# Nanobody variants against a *Mesorhizobium ephedrae* toxin-antitoxin repressor

The target is the cytotoxic translational repressor of a toxin-antitoxin stability system from *Mesorhizobium ephedrae*.

Target sequence: MKEIAYSKAALKALMRMPANTAALIRSKIEQYAREPETLANNVKTLAGMDGVLRLRVGDWRVVFTETGDVVAIIRVAPRGGAYE

Starting nanobody, numbered sequentially along the chain: QVQLVESGGGSVQAGGSLRLSCAASGSILSFFSMGWFRQAPGKEREGVAALIIRLGWTYYANSVKGRFTVSLDNAKNTVYLQMNSLKPEDTALYYCAATKEIHVRFLSPSSYDYWGQGTQVTVSA

In silico complex, binder last:
Amino acid sequence: MKEIAYSKAALKALMRMPANTAALIRSKIEQYAREPETLANNVKTLAGMDGVLRLRVGDWRVVFTETGDVVAIIRVAPRGGAYE
Amino acid sequence: QVQLVESGGGSVQAGGSLRLSCAASGSILSFFSMGWFRQAPGKEREGVAALIIRLGWTYYANSVKGRFTVSLDNAKNTVYLQMNSLKPEDTALYYCAATKEIHVRFLSPSSYDYWGQGTQVTVSA
Repeated sequence: MKEIAYSKAALKALMRMPANTAALIRSKIEQYAREPETLANNVKTLAGMDGVLRLRVGDWRVVFTETGDVVAIIRVAPRGGAYE
Repeated sequence: QVQLVESGGGSVQAGGSLRLSCAASGSILSFFSMGWFRQAPGKEREGVAALIIRLGWTYYANSVKGRFTVSLDNAKNTVYLQMNSLKPEDTALYYCAATKEIHVRFLSPSSYDYWGQGTQVTVSA
């Protein structure tokens, strides 16, 4: 499983949502880091941002980059933001 | 002023268990994270386990994964470190630490602002 690193902004967003929602988002990020092919349909490259990906989790979007053995979680935002 | 007090240290034989407690003078829910650190003679202080209080997320040093568990008892305003399958290499002075500031290096001593005095854990062969 790849290492997962959270930004301060991502942690701040996760702390502001309901606990069960944050737990689901965490579990999907971990699933991606372990078995990315199982979430292929939920991952897209962000338009105009080479190397920046977005993972869809329900009404939420997880913006991340992936280099070597690290998945870097940049932001967690609701749908309809600039990270769709 | 925040005060942290560790307890539960002692001597055990290898393979034994101990539970450390860290009590805070103020509400534990006011912290972003709390962690357990240890320092053996001649070594630098190292992170053992950490907890993001509001999320309930835990982090462990590789050397203790599967053996140690950090947990929170909100009703007792206390964080615990359950240490199972203890080894002589776990012998150290154990500290709890806390911070109110969001950070991303959960097992780094430099990320924490408040420190307890430490409790000794000694594991004999």

All structures and outcomes here are computational predictions, and none is an experimental measurement.

## 1. I52P + R54K + F106W

The binder mutations I52P + R54K + F106W rank far lower than the starting design. Originally, I52 and F106 touch target L11, the former only lightly, while R54 lies against target M15 and hydrogen-bonds to its backbone. The variant cannot be placed reliably on the target, and no single mutation can be blamed.

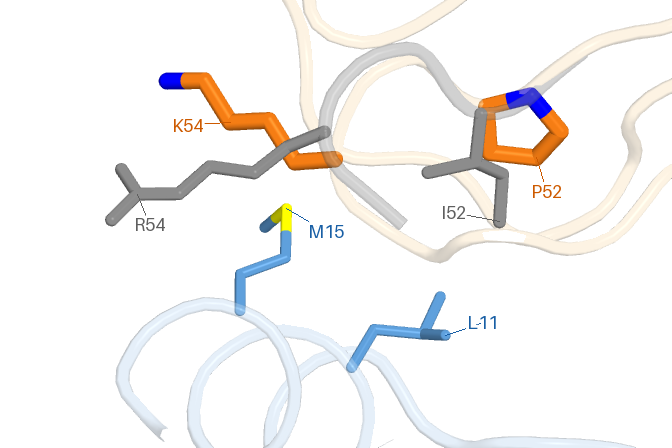
R54K and I52P overlaid on the earlier pose, with old side chains gray, new ones orange and target residues L11 and M15 blue. Here and below, any dashes link polar atoms that lie close in one sampled model; only those that persist from model to model count as bonds in the text.

## 2. R54N + V104S

R54N + V104S is predicted to be harmless, ranking about level with the start, which is retained. Binder N54 still touches target M15 but loses the hydrogen bond. S104 trades valine's contacts with target S7 and K8 for contact with Y6 and a hydrogen bond to its backbone. Binder T58 and Y59 also engage target R26, and binder I102 reaches target L11. Gains and losses may roughly cancel.

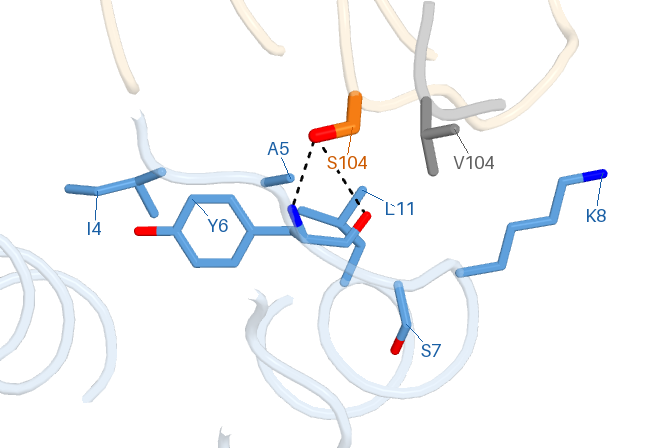
V104S beside target Y6, S7 and K8.

## 3. W57Q + V104W

W57Q + V104W is predicted to be very harmful, and its binding mode is uncertain. Glutamine replaces the large ring that rests against target Y6, L14 and R26, while tryptophan adds bulk beside target S7 and K8. Lost packing, crowding or both could be responsible.

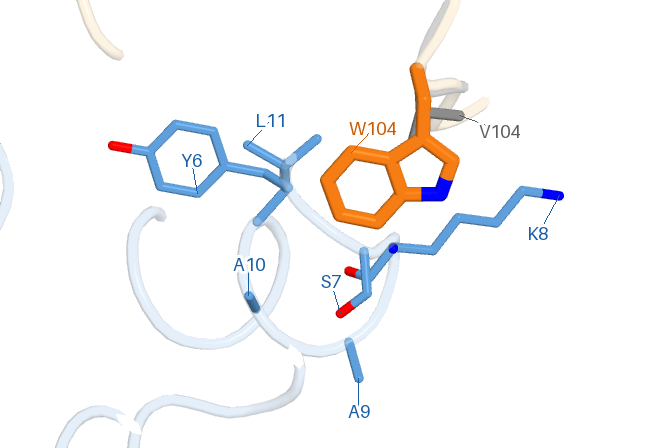
V104W overlaid on the earlier pose, near target Y6, S7 and K8.

## 4. I52M + I102Q

With I52M + I102Q, the design ranks much lower and has no dependable pose. Binder I102 in CDR3 normally lies along target K8, K12 and M15. Polar glutamine may suit methionine and the lysines' hydrocarbon stems poorly, although the longer side chain at binder position 52 could also interfere.

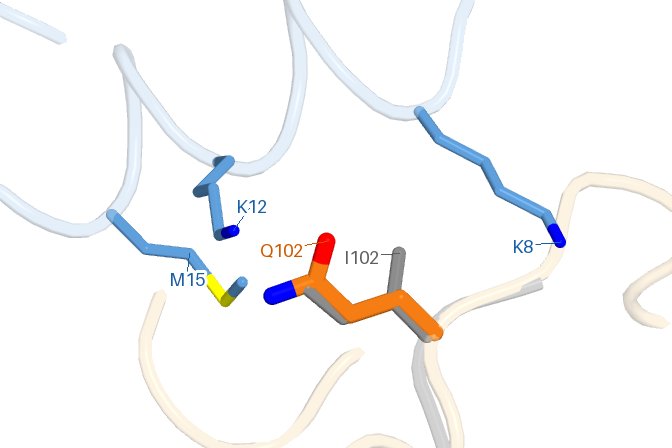
I102Q overlaid on the earlier pose, near target K8, K12 and M15.

## 5. I102T + F106L

I102T + F106L ranks far below the start, with no reliable complex predicted. Threonine keeps isoleucine's branching but is smaller and polar, and leucine removes the ring that meets target L11. Both plausibly reduce nonpolar coverage of the target helix.

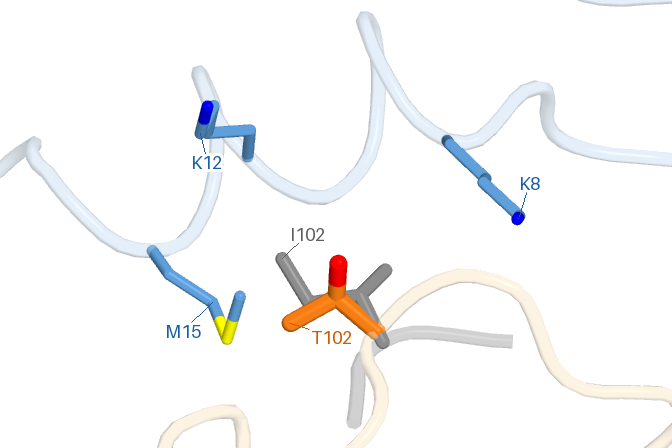
I102T overlaid on the earlier pose, beside target K8, K12 and M15.

## 6. Y59K + F106M

The pair Y59K + F106M is predicted to be strongly harmful and leaves the pose unresolved. Binder Y59 has no persistent contact in the starting design, whereas F106 sits against target L11. Flexible methionine may be a poor substitute for that ring, but the added lysine charge cannot be ruled out.

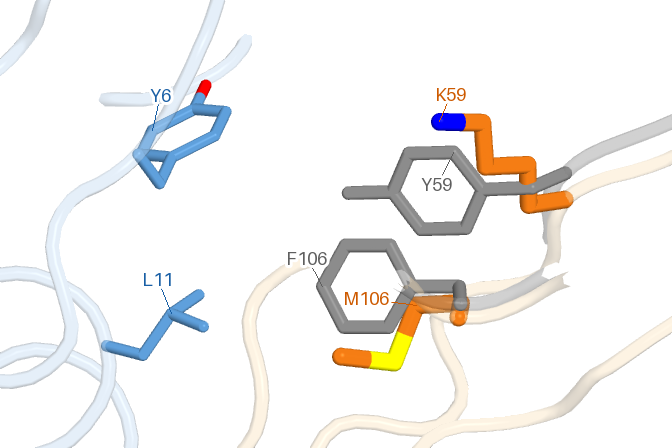
F106M and Y59K, shown with target Y6 and L11.

## 7. V104T + R105E

V104T + R105E ranks much lower, and the binder's placement is unclear. Threonine adds a hydroxyl where valine meets target S7 and K8. Binder R105 has no consistent partner in the starting design, so its contacts do not reveal what the charge reversal costs.

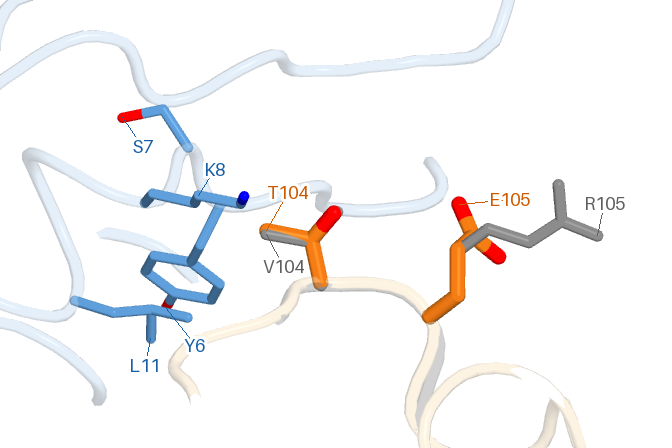
V104T and R105E overlaid on the earlier pose, near target Y6, S7, K8 and L11.

## 8. F32L + R54K

F32L + R54K is predicted to be very harmful, yielding no trustworthy pose. Both original residues, one in CDR1 and one in CDR2, contact target M15. Losing the aromatic ring and arginine's hydrogen-bonding group together may loosen this patch, though variant 2 suggests that arginine itself is replaceable.

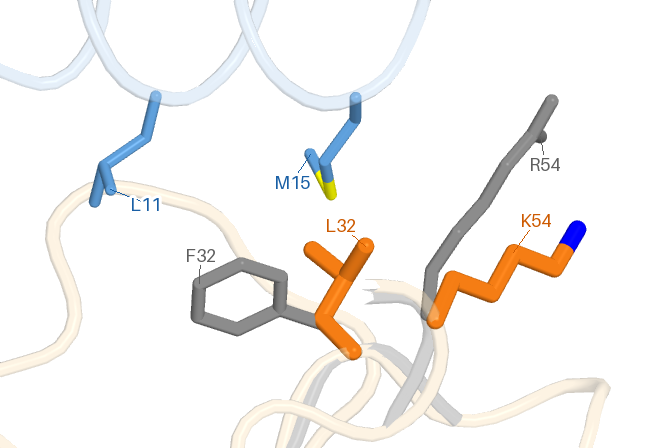
F32L and R54K overlaid on the earlier pose, beside target L11 and M15.

## 9. I102T + F106Y

Combining I102T + F106Y ranks far lower, again without a settled binding mode. Tyrosine preserves the ring next to target L11 but adds a hydroxyl. The threonine shared with variant 5 casts suspicion on binder position 102, without clearing either replacement of F106.

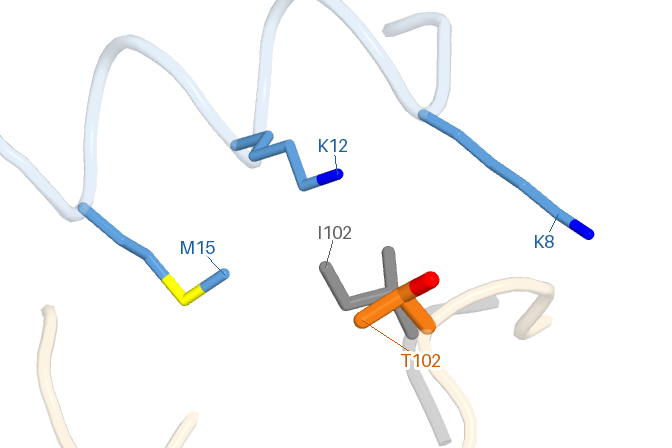
I102T overlaid on the earlier pose, with target K8, K12 and M15.

## 10. K100R + V104G

K100R + V104G ranks higher and becomes the best design so far. Binder position 100 makes no lasting target contact with either residue. G104 gives up valine's contacts with target S7 and K8 and forms a main-chain hydrogen bond with target Y6. Removing the side chain probably lets CDR3 approach the target strand more closely.

In CDR2, W57 gains target A22, the T58 backbone hydrogen-bonds to target R26, and Y59 rests against that same arginine. Binder R54 loses its hydrogen bond to target M15.

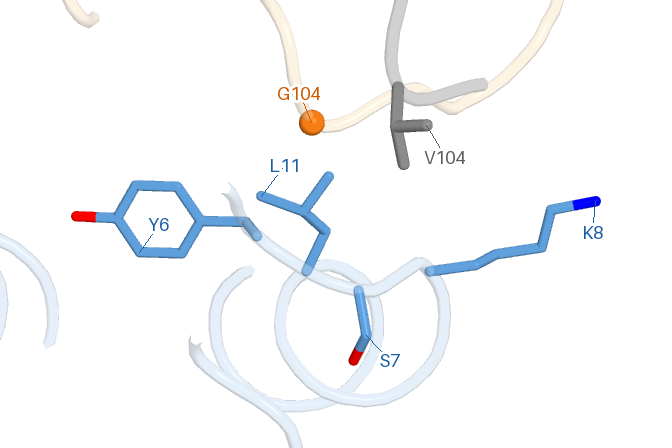
V104G beside target Y6, S7, K8 and L11.

## 11. W57D + Y59L

W57D + Y59L ranks far below the new best design and cannot be docked with confidence. Binder W57 spans target Y6, L14, A22 and R26, and binder Y59 also touches R26. Aspartate could in principle pair with that arginine, but removing both rings likely sacrifices too much packing.

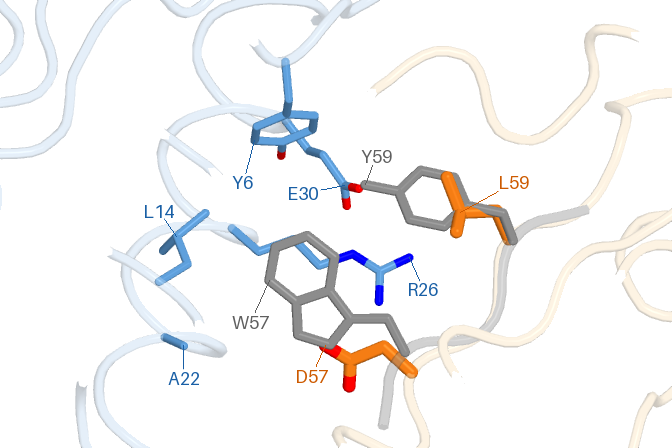
W57D and Y59L overlaid on the earlier pose, near target Y6, L14, A22 and R26.

## 12. R54E + H103G + R105I

R54E + H103G + R105I is predicted to be helpful, and all three mutations are carried forward. Binder E54 keeps the contact with target M15. G103 grazes target Y6 and S7 as well as L11, which histidine already brushed. R105 had formed a salt bridge with target E3; isoleucine instead lies against E3 and A5, and its branched side chain may suit pairing with a strand.

Binder F32 gains target L11, while binder L55 loses target L14 and binder I102 loses target K12 and M15. The benefit cannot be assigned to one mutation.

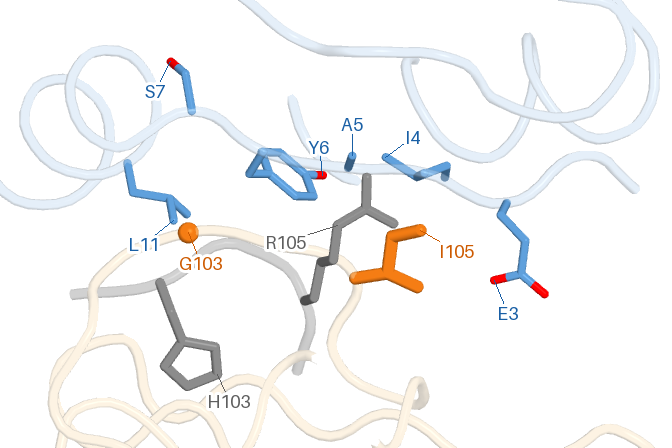
R105I and H103G along target E3, A5, Y6, S7 and L11.

## 13. T58L + G104N

T58L + G104N ranks far lower than the best design so far, with an uncertain pose. Both original residues hydrogen-bond through their backbones, T58 to target R26 and G104 to target Y6. Larger side chains could disturb these bonds by crowding or by changing the local conformation.

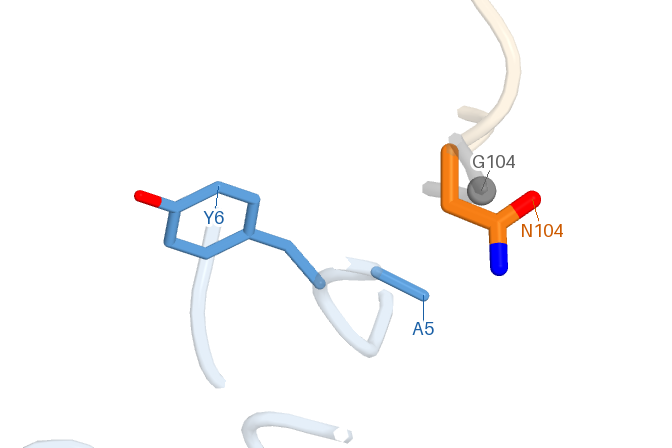
G104N beside target A5 and Y6.

## 14. L29S + Y59F

The design with L29S + Y59F ranks higher and takes over as the best so far. Binder position 29 stays out of regular contact with the target, and F59 meets target R26 as tyrosine did. The hydroxyl therefore appears dispensable, but the contacts do not explain the improvement.

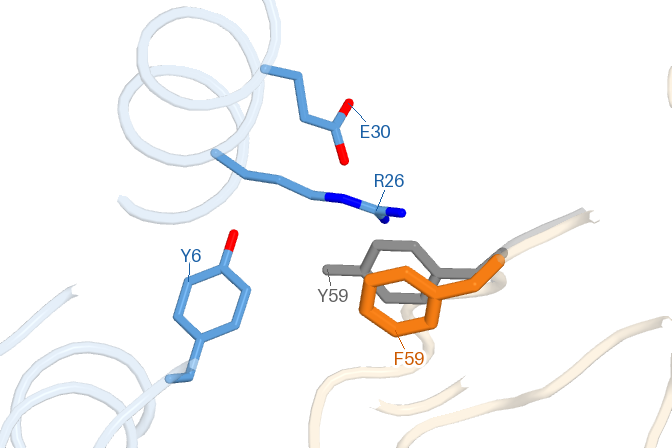
Y59F near target Y6, R26 and E30.

## 15. W57F + T58E + F59N

W57F + T58E + F59N is predicted to be highly harmful, and no convincing complex emerges. All three binder positions previously engage target R26, with W57 also covering target Y6, L14 and A22. Shrinking one ring and removing the other may outweigh any attraction between the new glutamate and the arginine.

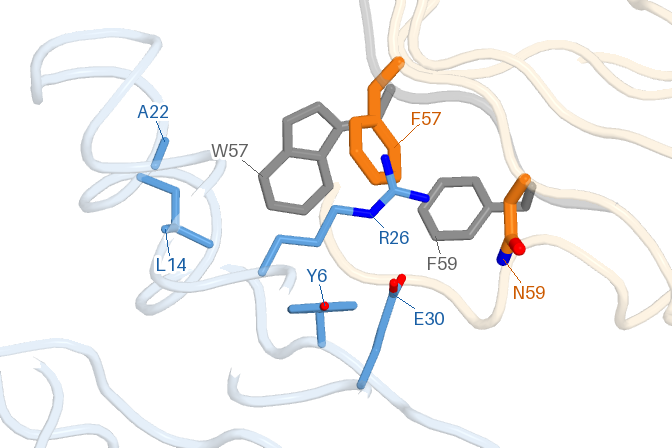
W57F and F59N overlaid on the earlier pose, near target Y6, L14, A22 and R26.

## 16. F32L + G104T

F32L + G104T ranks much lower. Binder L32 keeps target L11 but loses M15. T104 touches target A5 and no longer makes glycine's main-chain bond with Y6. Binder I105 loses target A5 and binder F106 loses target Y6, although binder L55 regains target L14. The threonine may push CDR3 off the strand, with the smaller residue at 32 possibly adding to the cost.

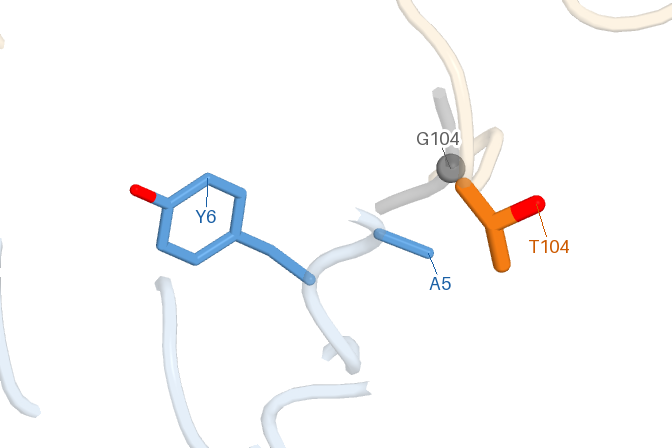
G104T beside target A5 and Y6.

## 17. F31L + G56N + I105R

F31L + G56N + I105R is predicted to be harmful. Binder positions 31 and 56 have no stable target contacts before or after. R105 still touches target E3 and A5 and restores the salt bridge with E3, while binder F106 loses target Y6. The ion pair brings no net gain in this combination, perhaps because water competes for both charges.

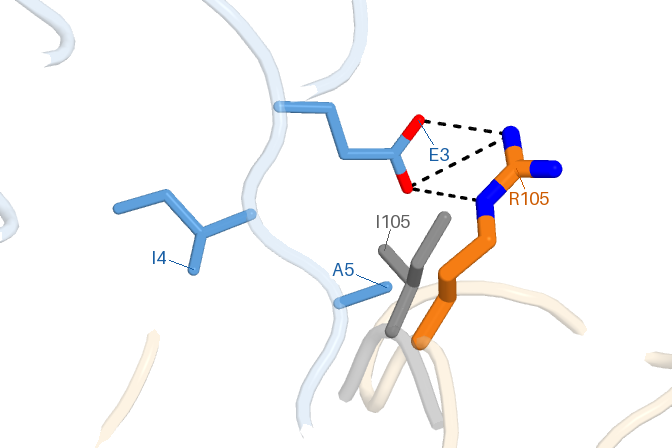
I105R beside target E3, I4 and A5.

## 18. E54M + I102Q + I105K

E54M + I102Q + I105K ranks far lower. Binder M54 still meets target M15, K105 keeps target E3 and A5 while adding a salt bridge to E3, and L55 regains target L14. Q102, however, retains only target K8, where isoleucine also reached L11. That lost nonpolar contact is a plausible contributor, consistent with the other polar replacements at 102.

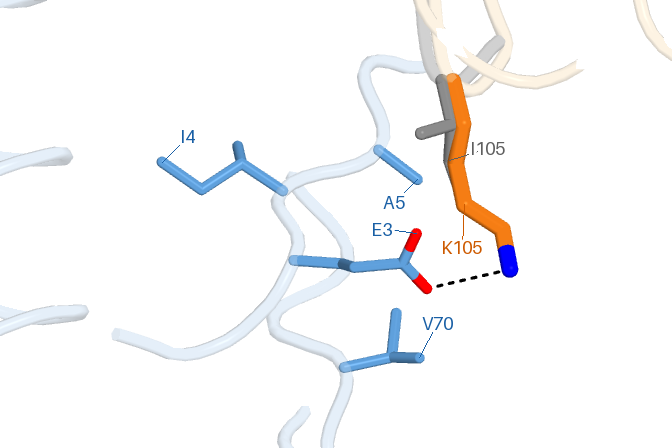
I105K near target E3, I4, A5 and V70.

## 19. E54D + T58N

E54D + T58N ranks lower than the best design so far. Binder N58 preserves the backbone hydrogen bond to target R26, but the shorter D54 makes only marginal contact with target M15. Reduced reach may matter, although similarly short asparagine is tolerated in variant 2, and T58N could also contribute.

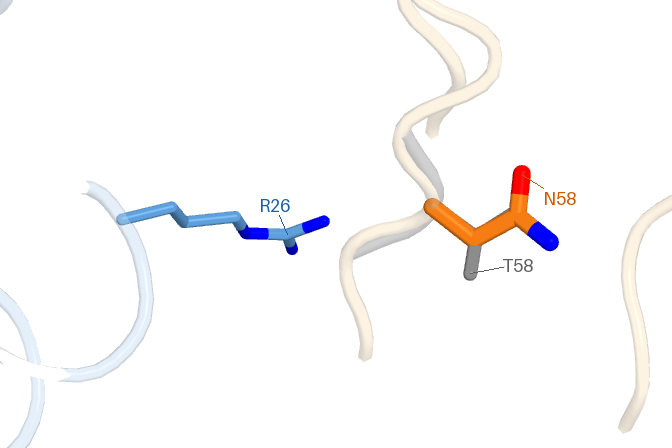
T58N beside target R26.

## The final design and what the target favors

Variant 14 is the best design overall, carrying L29S + R54E + Y59F + K100R + H103G + V104G + R105I. It ranks far higher than the start, and its interface is predicted with confidence.

Final nanobody: QVQLVESGGGSVQAGGSLRLSCAASGSISSFFSMGWFRQAPGKEREGVAALIIELGWTFYANSVKGRFTVSLDNAKNTVYLQMNSLKPEDTALYYCAATREIGGIFLSPSSYDYWGQGTQVTVSA

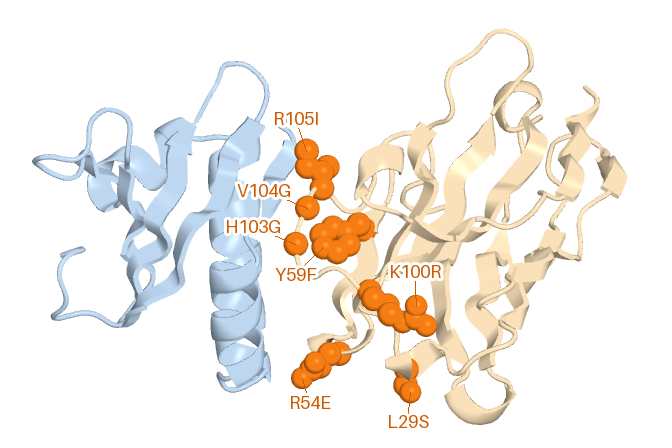
The final complex, with the target pale blue, the binder pale orange and side chains that differ from the start as orange spheres.

Along the target strand from E3 to Y6, the predictions favor a close-fitting CDR3: glycine at binder position 104 for the main-chain bond to Y6, with glycine at 103 and isoleucine at 105 beside it. Serine at 104 appears tolerable, but variants introducing threonine, asparagine or tryptophan there rank far lower. Salt bridges from 105 to target E3 do not accompany any advantage over isoleucine.

Over the target helix bearing K8, L11 and M15, the predictions favor nonpolar binder residues at F32, L55, I102 and F106, with E54 also reaching M15. Around target Y6, L14, A22 and R26, they favor binder W57, an aromatic ring at 59 and T58 with its backbone bond to R26.

The changes to avoid are polar residues at binder position 102, bulk at 104, and replacement of F32, W57 or F106. Because every variant combines mutations, these preferences are inferred from recurring patterns rather than isolated effects.